A binder for this site on a bacterial DUF937 domain-containing protein has to solve a mixed chemical problem. The target's helices present leucines, phenylalanines and small alanines and glycines, with charged and polar side chains close by. Covering such a surface means burying nonpolar groups without crowding the helices or cutting a charge off from water. All structures and outcomes here were computed, and none has been checked by experiment.

Target sequence: MQQYTGAAAAPAQSNVQDDFDQVAQSAPPSELADGLAAAFRSDKTPDFGQMAAQLFSNSSGQERAGILNTLINVAGPMILSQVLSRRTGPNAGGGLSSLIDMLTSGQQTRITPEQAEQIPAEAVQEIAAQAEKKDPSVIDQVSNFYAEHPTLVKTLGAAALSIALSKIAQRQQGS

Starting binder, a 68-residue minibinder: SSPEELKEMLREAKEALEKLLKTTEDPKKASIIRSTISLVRLAIEGDMDEETLTLIIFFANFVKVIFS

This is the structural model for those sequences.
């Protein structure tokens, strides 16, 4: 007899995640975007560049491309090529070297999902900081992008709760 | 930001959420705020990396704004 079947779950944490998803999805996109922009601008959170890099690292390739394309639409694709050139040096790998050349020459002005997956989060941090300095409305544009992609908001909430569940389990085992 | 600066941001977020909880009547919102406060406390007390602290700070402040 399997007495452990169906008893191992942490249902209270699962219910909180579902409630957060429902509240976040029920809010109008404009309220979500305003809330995200306020969080990005708060002196109670890390700087926009740092936050953009962390959200980028926790995003899919398509979402990464969307974030980067929003940033370079404001800052210009040259900023991306300049940042990548500084960070990789003259011996950049083939895919990044080709992208740098195409951005520098103006032959490419948008990033594909596959290209976005090769770009390090530290580069995104620099690009986001420069985009913000050039045009602070980039914060609103990034916030609107996330608000129109409710899967990303849901993934952020789930990631935070998964970390809490893991730490609670570790305390029960190791404490 | 340094780990010490991130933990101070977490303490401030915790205080703000505790104040919000006192005026929150919706039981679903209150449950989320309590869980977020517990998460923030674990982050302050634990040994989490800078990336995880950053995400928890952003999440806590987002919860505060959306439920205000």
């Amino acid at each position: 007899m399997q007495q452990y079947t169906g008893a191992a779950a942490a249902p209270a944490q699962s219910n909180v995640q579902d409630d957060f998803d429902q509240v976040a999805q029920s809010a109008p996109p404009s309220e979500l975007a305003d809330g995200l922009a306020a969080a990005f601008r708060s002196d109670k959170t890390p700087d926009f560049g740092q936050m953009a890099a962390q959200l980028f690292s926790n995003s899919s390739g398509q979402e990464r491309a969307g974030i980067l394309n929003t940033l370079i639409n404001v800052a210009g694709p040259m900023i991306l090529s300049q940042v990548l050139s500084r960070r990789t040096g003259p011996n950049a790998g083939g895919g990044l070297s080709s992208l740098i050349d195409m951005l520098t020459s103006g032959q490419q002005t948008r990033i594909t999902p596959e290209q976005a997956e090769q770009i390090p989060a530290e580069a995104v941090q620099e690009i986001a900081a420069q985009a913000e300095k050039k045009d602070p409305s980039v914060i609103d544009q990034v916030s609107n992008f996330y608000a129109e992609h409710p899967t990303l908001v849901k993934t952020l909430g789930a990631a935070a709760l998964s970390i809490a569940l893991s730490k609670i389990a570790q305390r029960q085992q190791g404490s | 930001s340094s780990p010490e600066e991130l933990k101070e941001m977490l303490r401030e977020a915790k205080e703000a959420l505790e104040k919000l909880l006192k005026t929150t009547e919706d039981p679903k919102k209150a449950s989320i705020i309590r869980s977020t406060i517990s998460l923030v406390r674990l982050a302050i007390e634990g040994d989490m990396d800078e990336e995880t602290l950053t995400l928890i700070i952003f999440f806590a402040n987002f919860v505060k704004v959306i439920f205000s």

The binder began with its third helix against the target, where its F58, F59 and F62 met mostly nonpolar residues. Each round applied one or more swaps to the parent, the best design up to that point.

Under K28Y+T52L, the predicted interaction was essentially unaffected. The binder's K28 in helix 2 had only grazed target Q22, whereas tyrosine packed against it and hydrogen-bonded to its backbone. In helix 3, leucine kept T52's contact with target I163 and added A159. Added contact did not amount to an advantage, and the parent stayed.

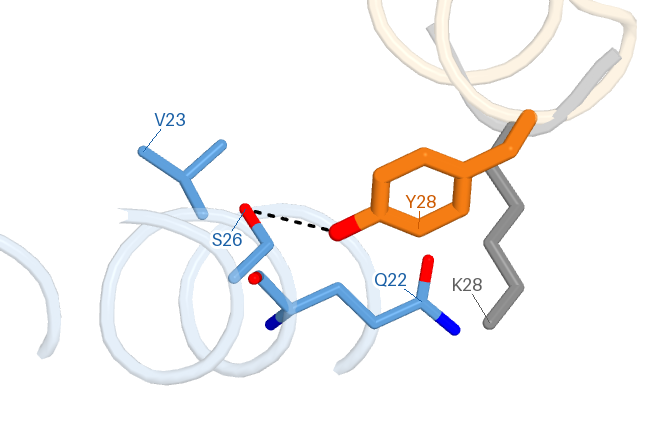
K28Y near target Q22, V23 and S26, with the old binder laid onto the new pose; in close-ups the old side chain is gray, the new one orange and target residues blue. Each close-up shows one of several predicted models, with close polar atoms joined by dashes; a bond that most other predictions lack is treated as absent in the text.

Between the parent and L42V+F62Y, the prediction preferred neither. In helix 2, valine settled against target I168, which leucine had only brushed. Tyrosine retained F62's packing on target G35 and L36 and reached V153, suggesting room for a hydroxyl but no evident need for one.

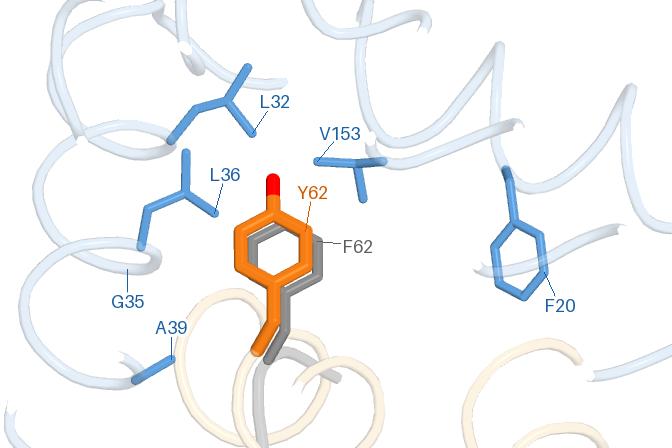
F62Y among target F20, L32, G35, L36, A39 and V153.

For L55R, the computed outcome was a loss. The binder's L55 in helix 3 had lain lightly against target Q54, L55, N58 and L156. The arginine variant had no reliable pose, so its contacts could not be read, though a long, charged side chain plausibly suited the neighboring leucines poorly.

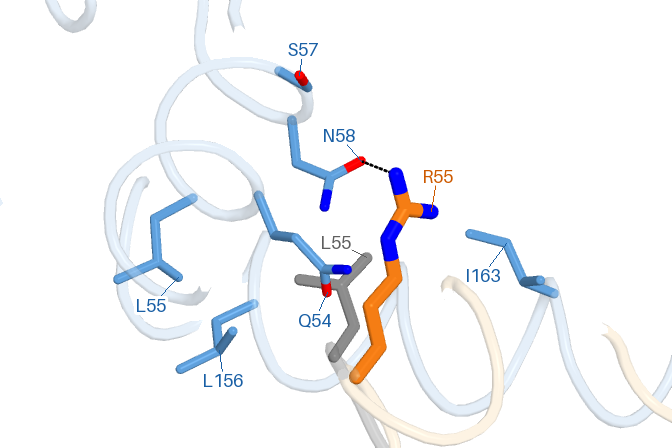
L55R near target Q54, L55, N58 and L156.

D47Y left predicted binding about where it was. This binder loop position skimmed target K167 as aspartate, and K167 and R171 as tyrosine, so the ring found little to rest on. Elsewhere, binder D49 gained a salt bridge to K167 while binder T54 lost its packing on target Q54.

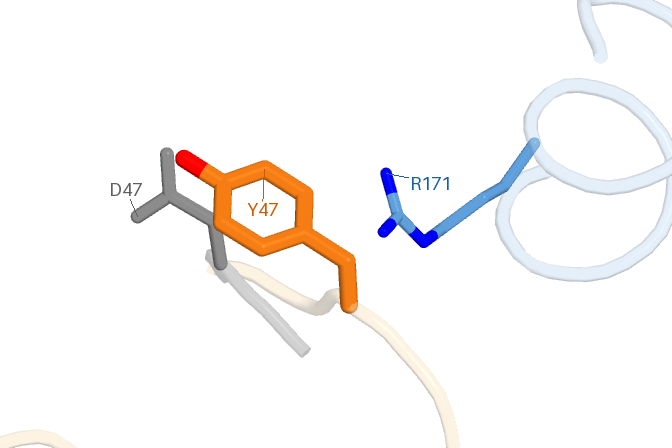
D47Y beside target R171.

Neither M9D nor the parent emerged as the better predicted binder. Methionine in helix 1 had spanned the target's K44, T45 and P46 loop, while the shorter aspartate touched only K44. Binder N61 lost its hydrogen bond to the K44 backbone, and binder F58 picked up target T45. Methionine's reach appeared dispensable.

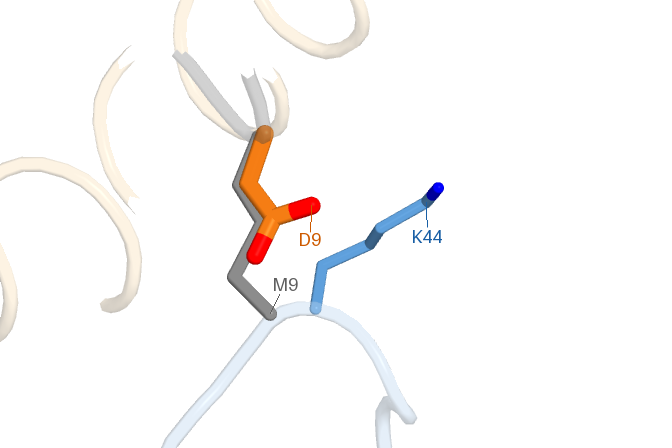
M9D beside target K44, with the old binder laid onto the new pose.

K28Y alone was a wash in the prediction. Tyrosine again packed on target Q22, this time without the backbone hydrogen bond, and binder S31 formed a hydrogen bond to target D19. An aromatic ring on this polar patch seemed to offer little over lysine.

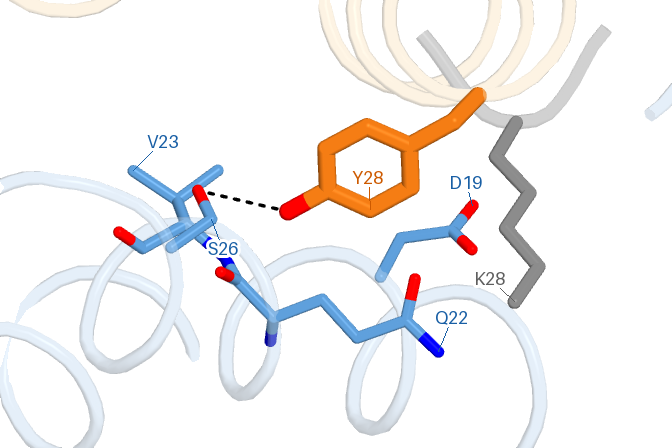
K28Y near target D19, Q22, V23 and S26.

With F62I, the modelled interaction hardly changed. Isoleucine held target L36 but gave up G35; binder L55 gained packing on target Q54, and binder N61 again lost its backbone hydrogen bond. Position 62 apparently did not require a ring.

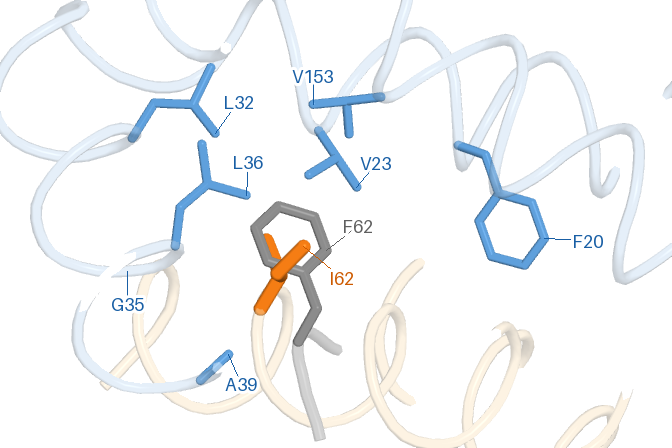
F62I among target F20, L32, G35, L36 and V153.

M9I+K28R and the parent were predicted to bind about equally. Isoleucine kept only K44 of the target loop, while arginine packed on and hydrogen-bonded to target Q22. Binder S31 and T54 gained hydrogen bonds, but N61 lost its own and T54 lost some packing. These trades may have cancelled, and the starting design remained the parent.

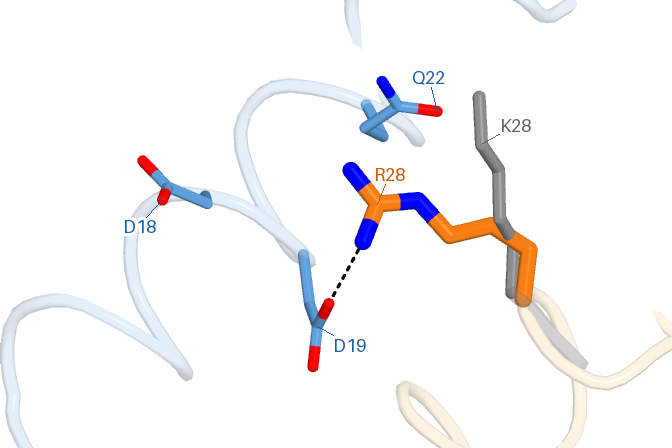
K28R near target D18, D19 and Q22, with the old binder laid onto the new pose.

T24V+S35A brought a large predicted gain and became the parent. Binder position 24, in a loop, made no lasting target contact as either residue. In helix 2, S35 had scarcely reached target V16, whereas alanine packed on it. Binder T54 also gained target Q50 and binder L55 gained target A159, although N61's backbone hydrogen bond disappeared. Alanine favors helices and suits a nonpolar neighbor better than serine does, but valine could have helped through the binder's fold. Neither swap was tested alone, so the credit belonged to the pair.

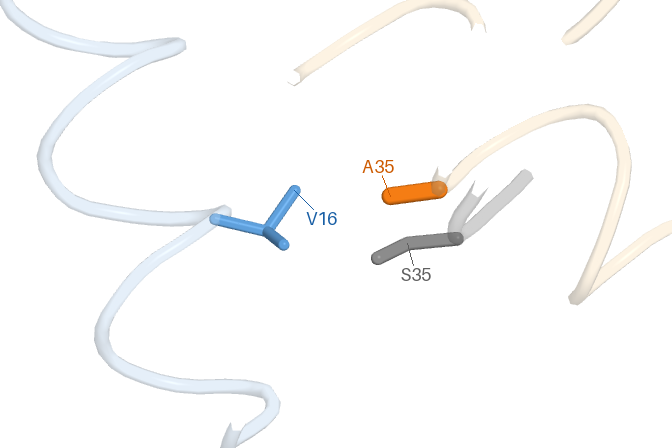
S35A beside target V16.

Under N61H, the predicted interaction was favored, and the swap was carried forward. Asparagine in helix 3 had packed on target T45; histidine kept that contact and added A39. Its flat, polar ring may have fitted this junction of target helix and loop more fully. Binder E45 also gained a salt bridge to target R171.

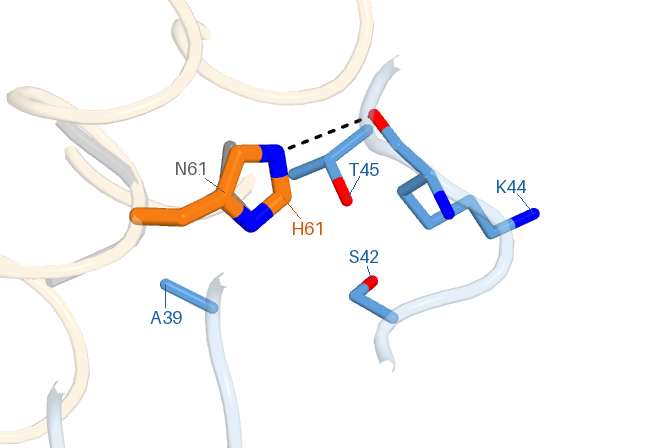
N61H among target A39, S42, K44 and T45.

Of L55I and the parent, the parent was the better predicted binder. The binder's leucine had packed on target A159, while isoleucine met target Q54 and L55 instead. Binder I66 gained target E31, to no net benefit. Isoleucine is similarly hydrophobic but branches nearer the backbone; together with the arginine result, this suggested that leucine's shape mattered.

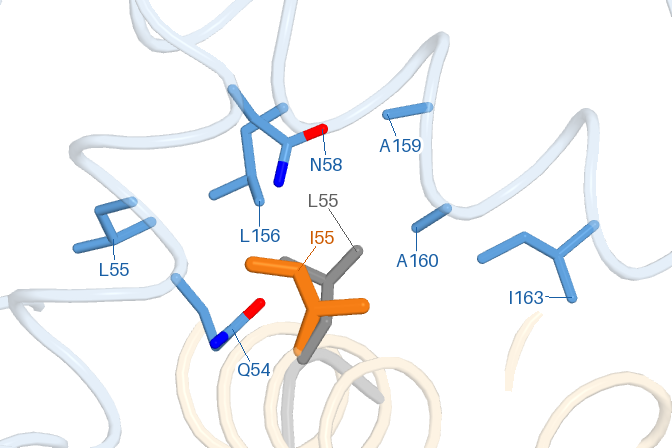
L55I near target Q54, L55, L156 and A159.

The computed outcome for T54W was a large loss. The binder's threonine in helix 3 had nestled among target P46, Q50, M51 and Q54, and tryptophan kept only P46 and Q50. Binder M9 also came off the target loop. Since M9's reach had been trimmed earlier without penalty, the likelier cause was a bulky ring disturbing the surrounding fit.

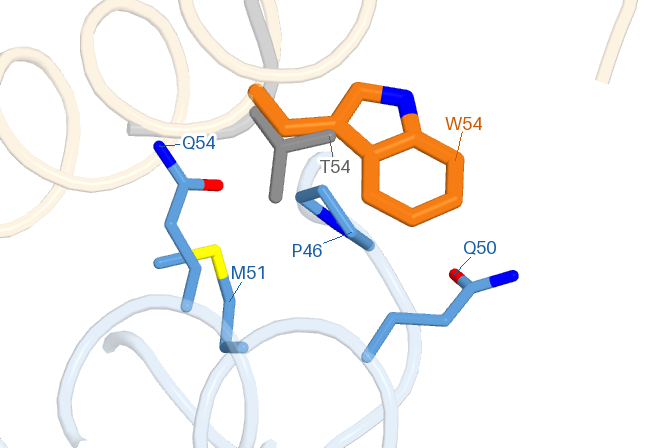
T54W among target P46, Q50, M51 and Q54.

F58L had little effect on predicted binding, and the parent stayed. Phenylalanine in helix 3 had touched target L36, A39, F40, M51, L55 and L156, of which leucine retained F40, M51 and L55. A smaller hydrophobic group seemed sufficient for this pocket.

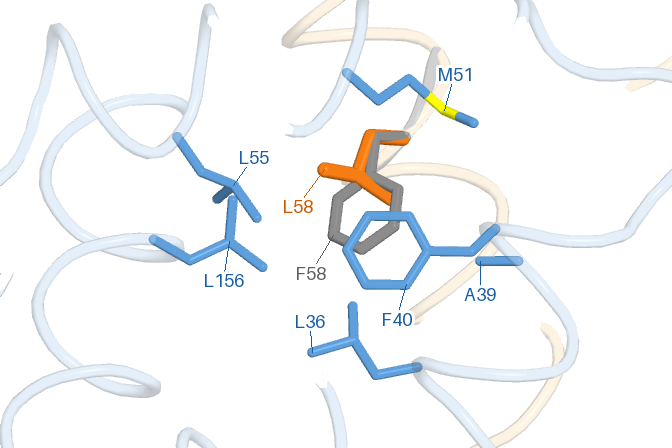
F58L among target L36, A39, F40, M51, L55 and L156.

Set against S1P, the parent was expected to bind better. Proline at the binder's N-terminus packed on target Q50, which serine had only grazed, and binder E45 lost its salt bridge to target R171. These contacts did not clearly explain the decline.

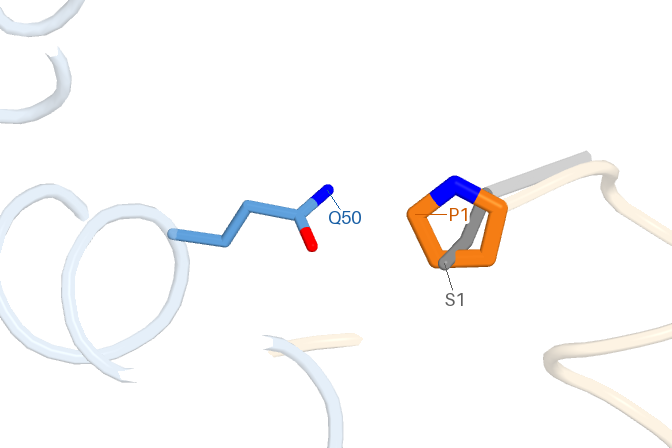
S1P beside target Q50.

E45Q came out as a computed draw. In helix 2, glutamate's salt bridge to target R171 became a hydrogen bond from neutral glutamine. The charge thus appeared unnecessary, which also made that bridge a weak explanation for the effects of N61H or S1P.

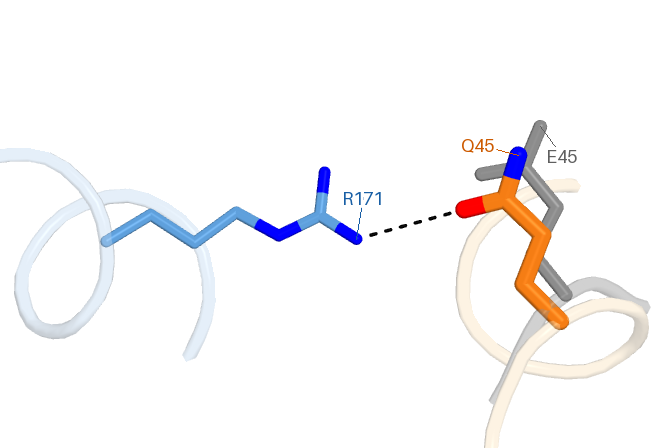
E45Q beside target R171.

Under I57L+F58H, the predicted interaction was strongly disfavored. The binder's I57 had rested on target T45 and P46, next to F58 in its hydrophobic pocket, and the variant yielded no dependable pose. Burying polar histidine where leucine had been tolerated was a plausible cause, but neither swap was isolated.

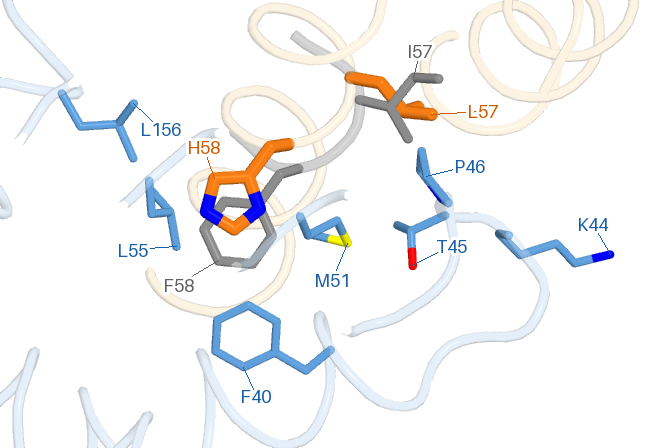
I57L+F58H near target F40, T45, P46, M51, L55 and L156.

Of V65S and the parent, the variant was the better predicted binder, and it was kept. Both side chains, near the end of helix 3, packed on target G35. Binder F62 gained target L32 as binder I66 lost it, and binder K29 and I32 left target V23. A smaller residue may have let the helix settle differently against the glycine, though the contacts alone did not account for the gain.

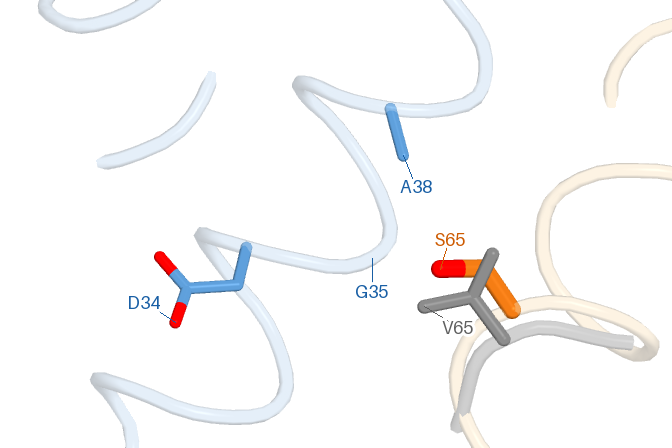
V65S near target D34, G35 and A38.

The best design overall carried T24V+S35A+N61H+V65S. Its modelled interface was confident, and it was predicted to bind far better than the start.

Final binder: SSPEELKEMLREAKEALEKLLKTVEDPKKASIIRATISLVRLAIEGDMDEETLTLIIFFAHFVKSIFS

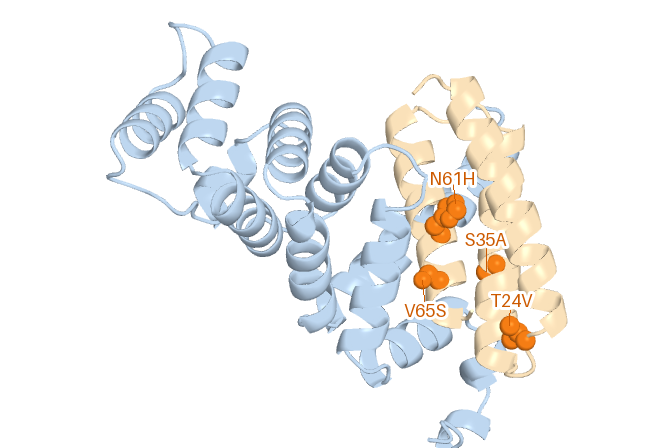
The whole final complex, with the target pale blue, the binder pale orange and side chains that differ from the start as orange spheres.

For this target, the predictions favored a hydrophobic face on the binder's third helix, built around F58, F59 and F62. Leucine could serve at 58 and isoleucine at 62, while F59, packed on target F20 and the stretch from L156 to L161, went untested. Around that face they favored compact threonine at binder position 54, leucine at 55, small serine at 65 opposite target G35, and histidine at 61, which in the final model also hydrogen-bonded to the target's K44 backbone. Alanine at binder position 35 against target V16 was favored together with V24.

The predictions disfavored tryptophan at binder position 54, arginine or isoleucine at 55, proline at 1 and the I57L+F58H pair. They were largely indifferent to the swaps tried at 9, 28, 45 and 47, where an extra contact or hydrogen bond was no guarantee of better predicted binding.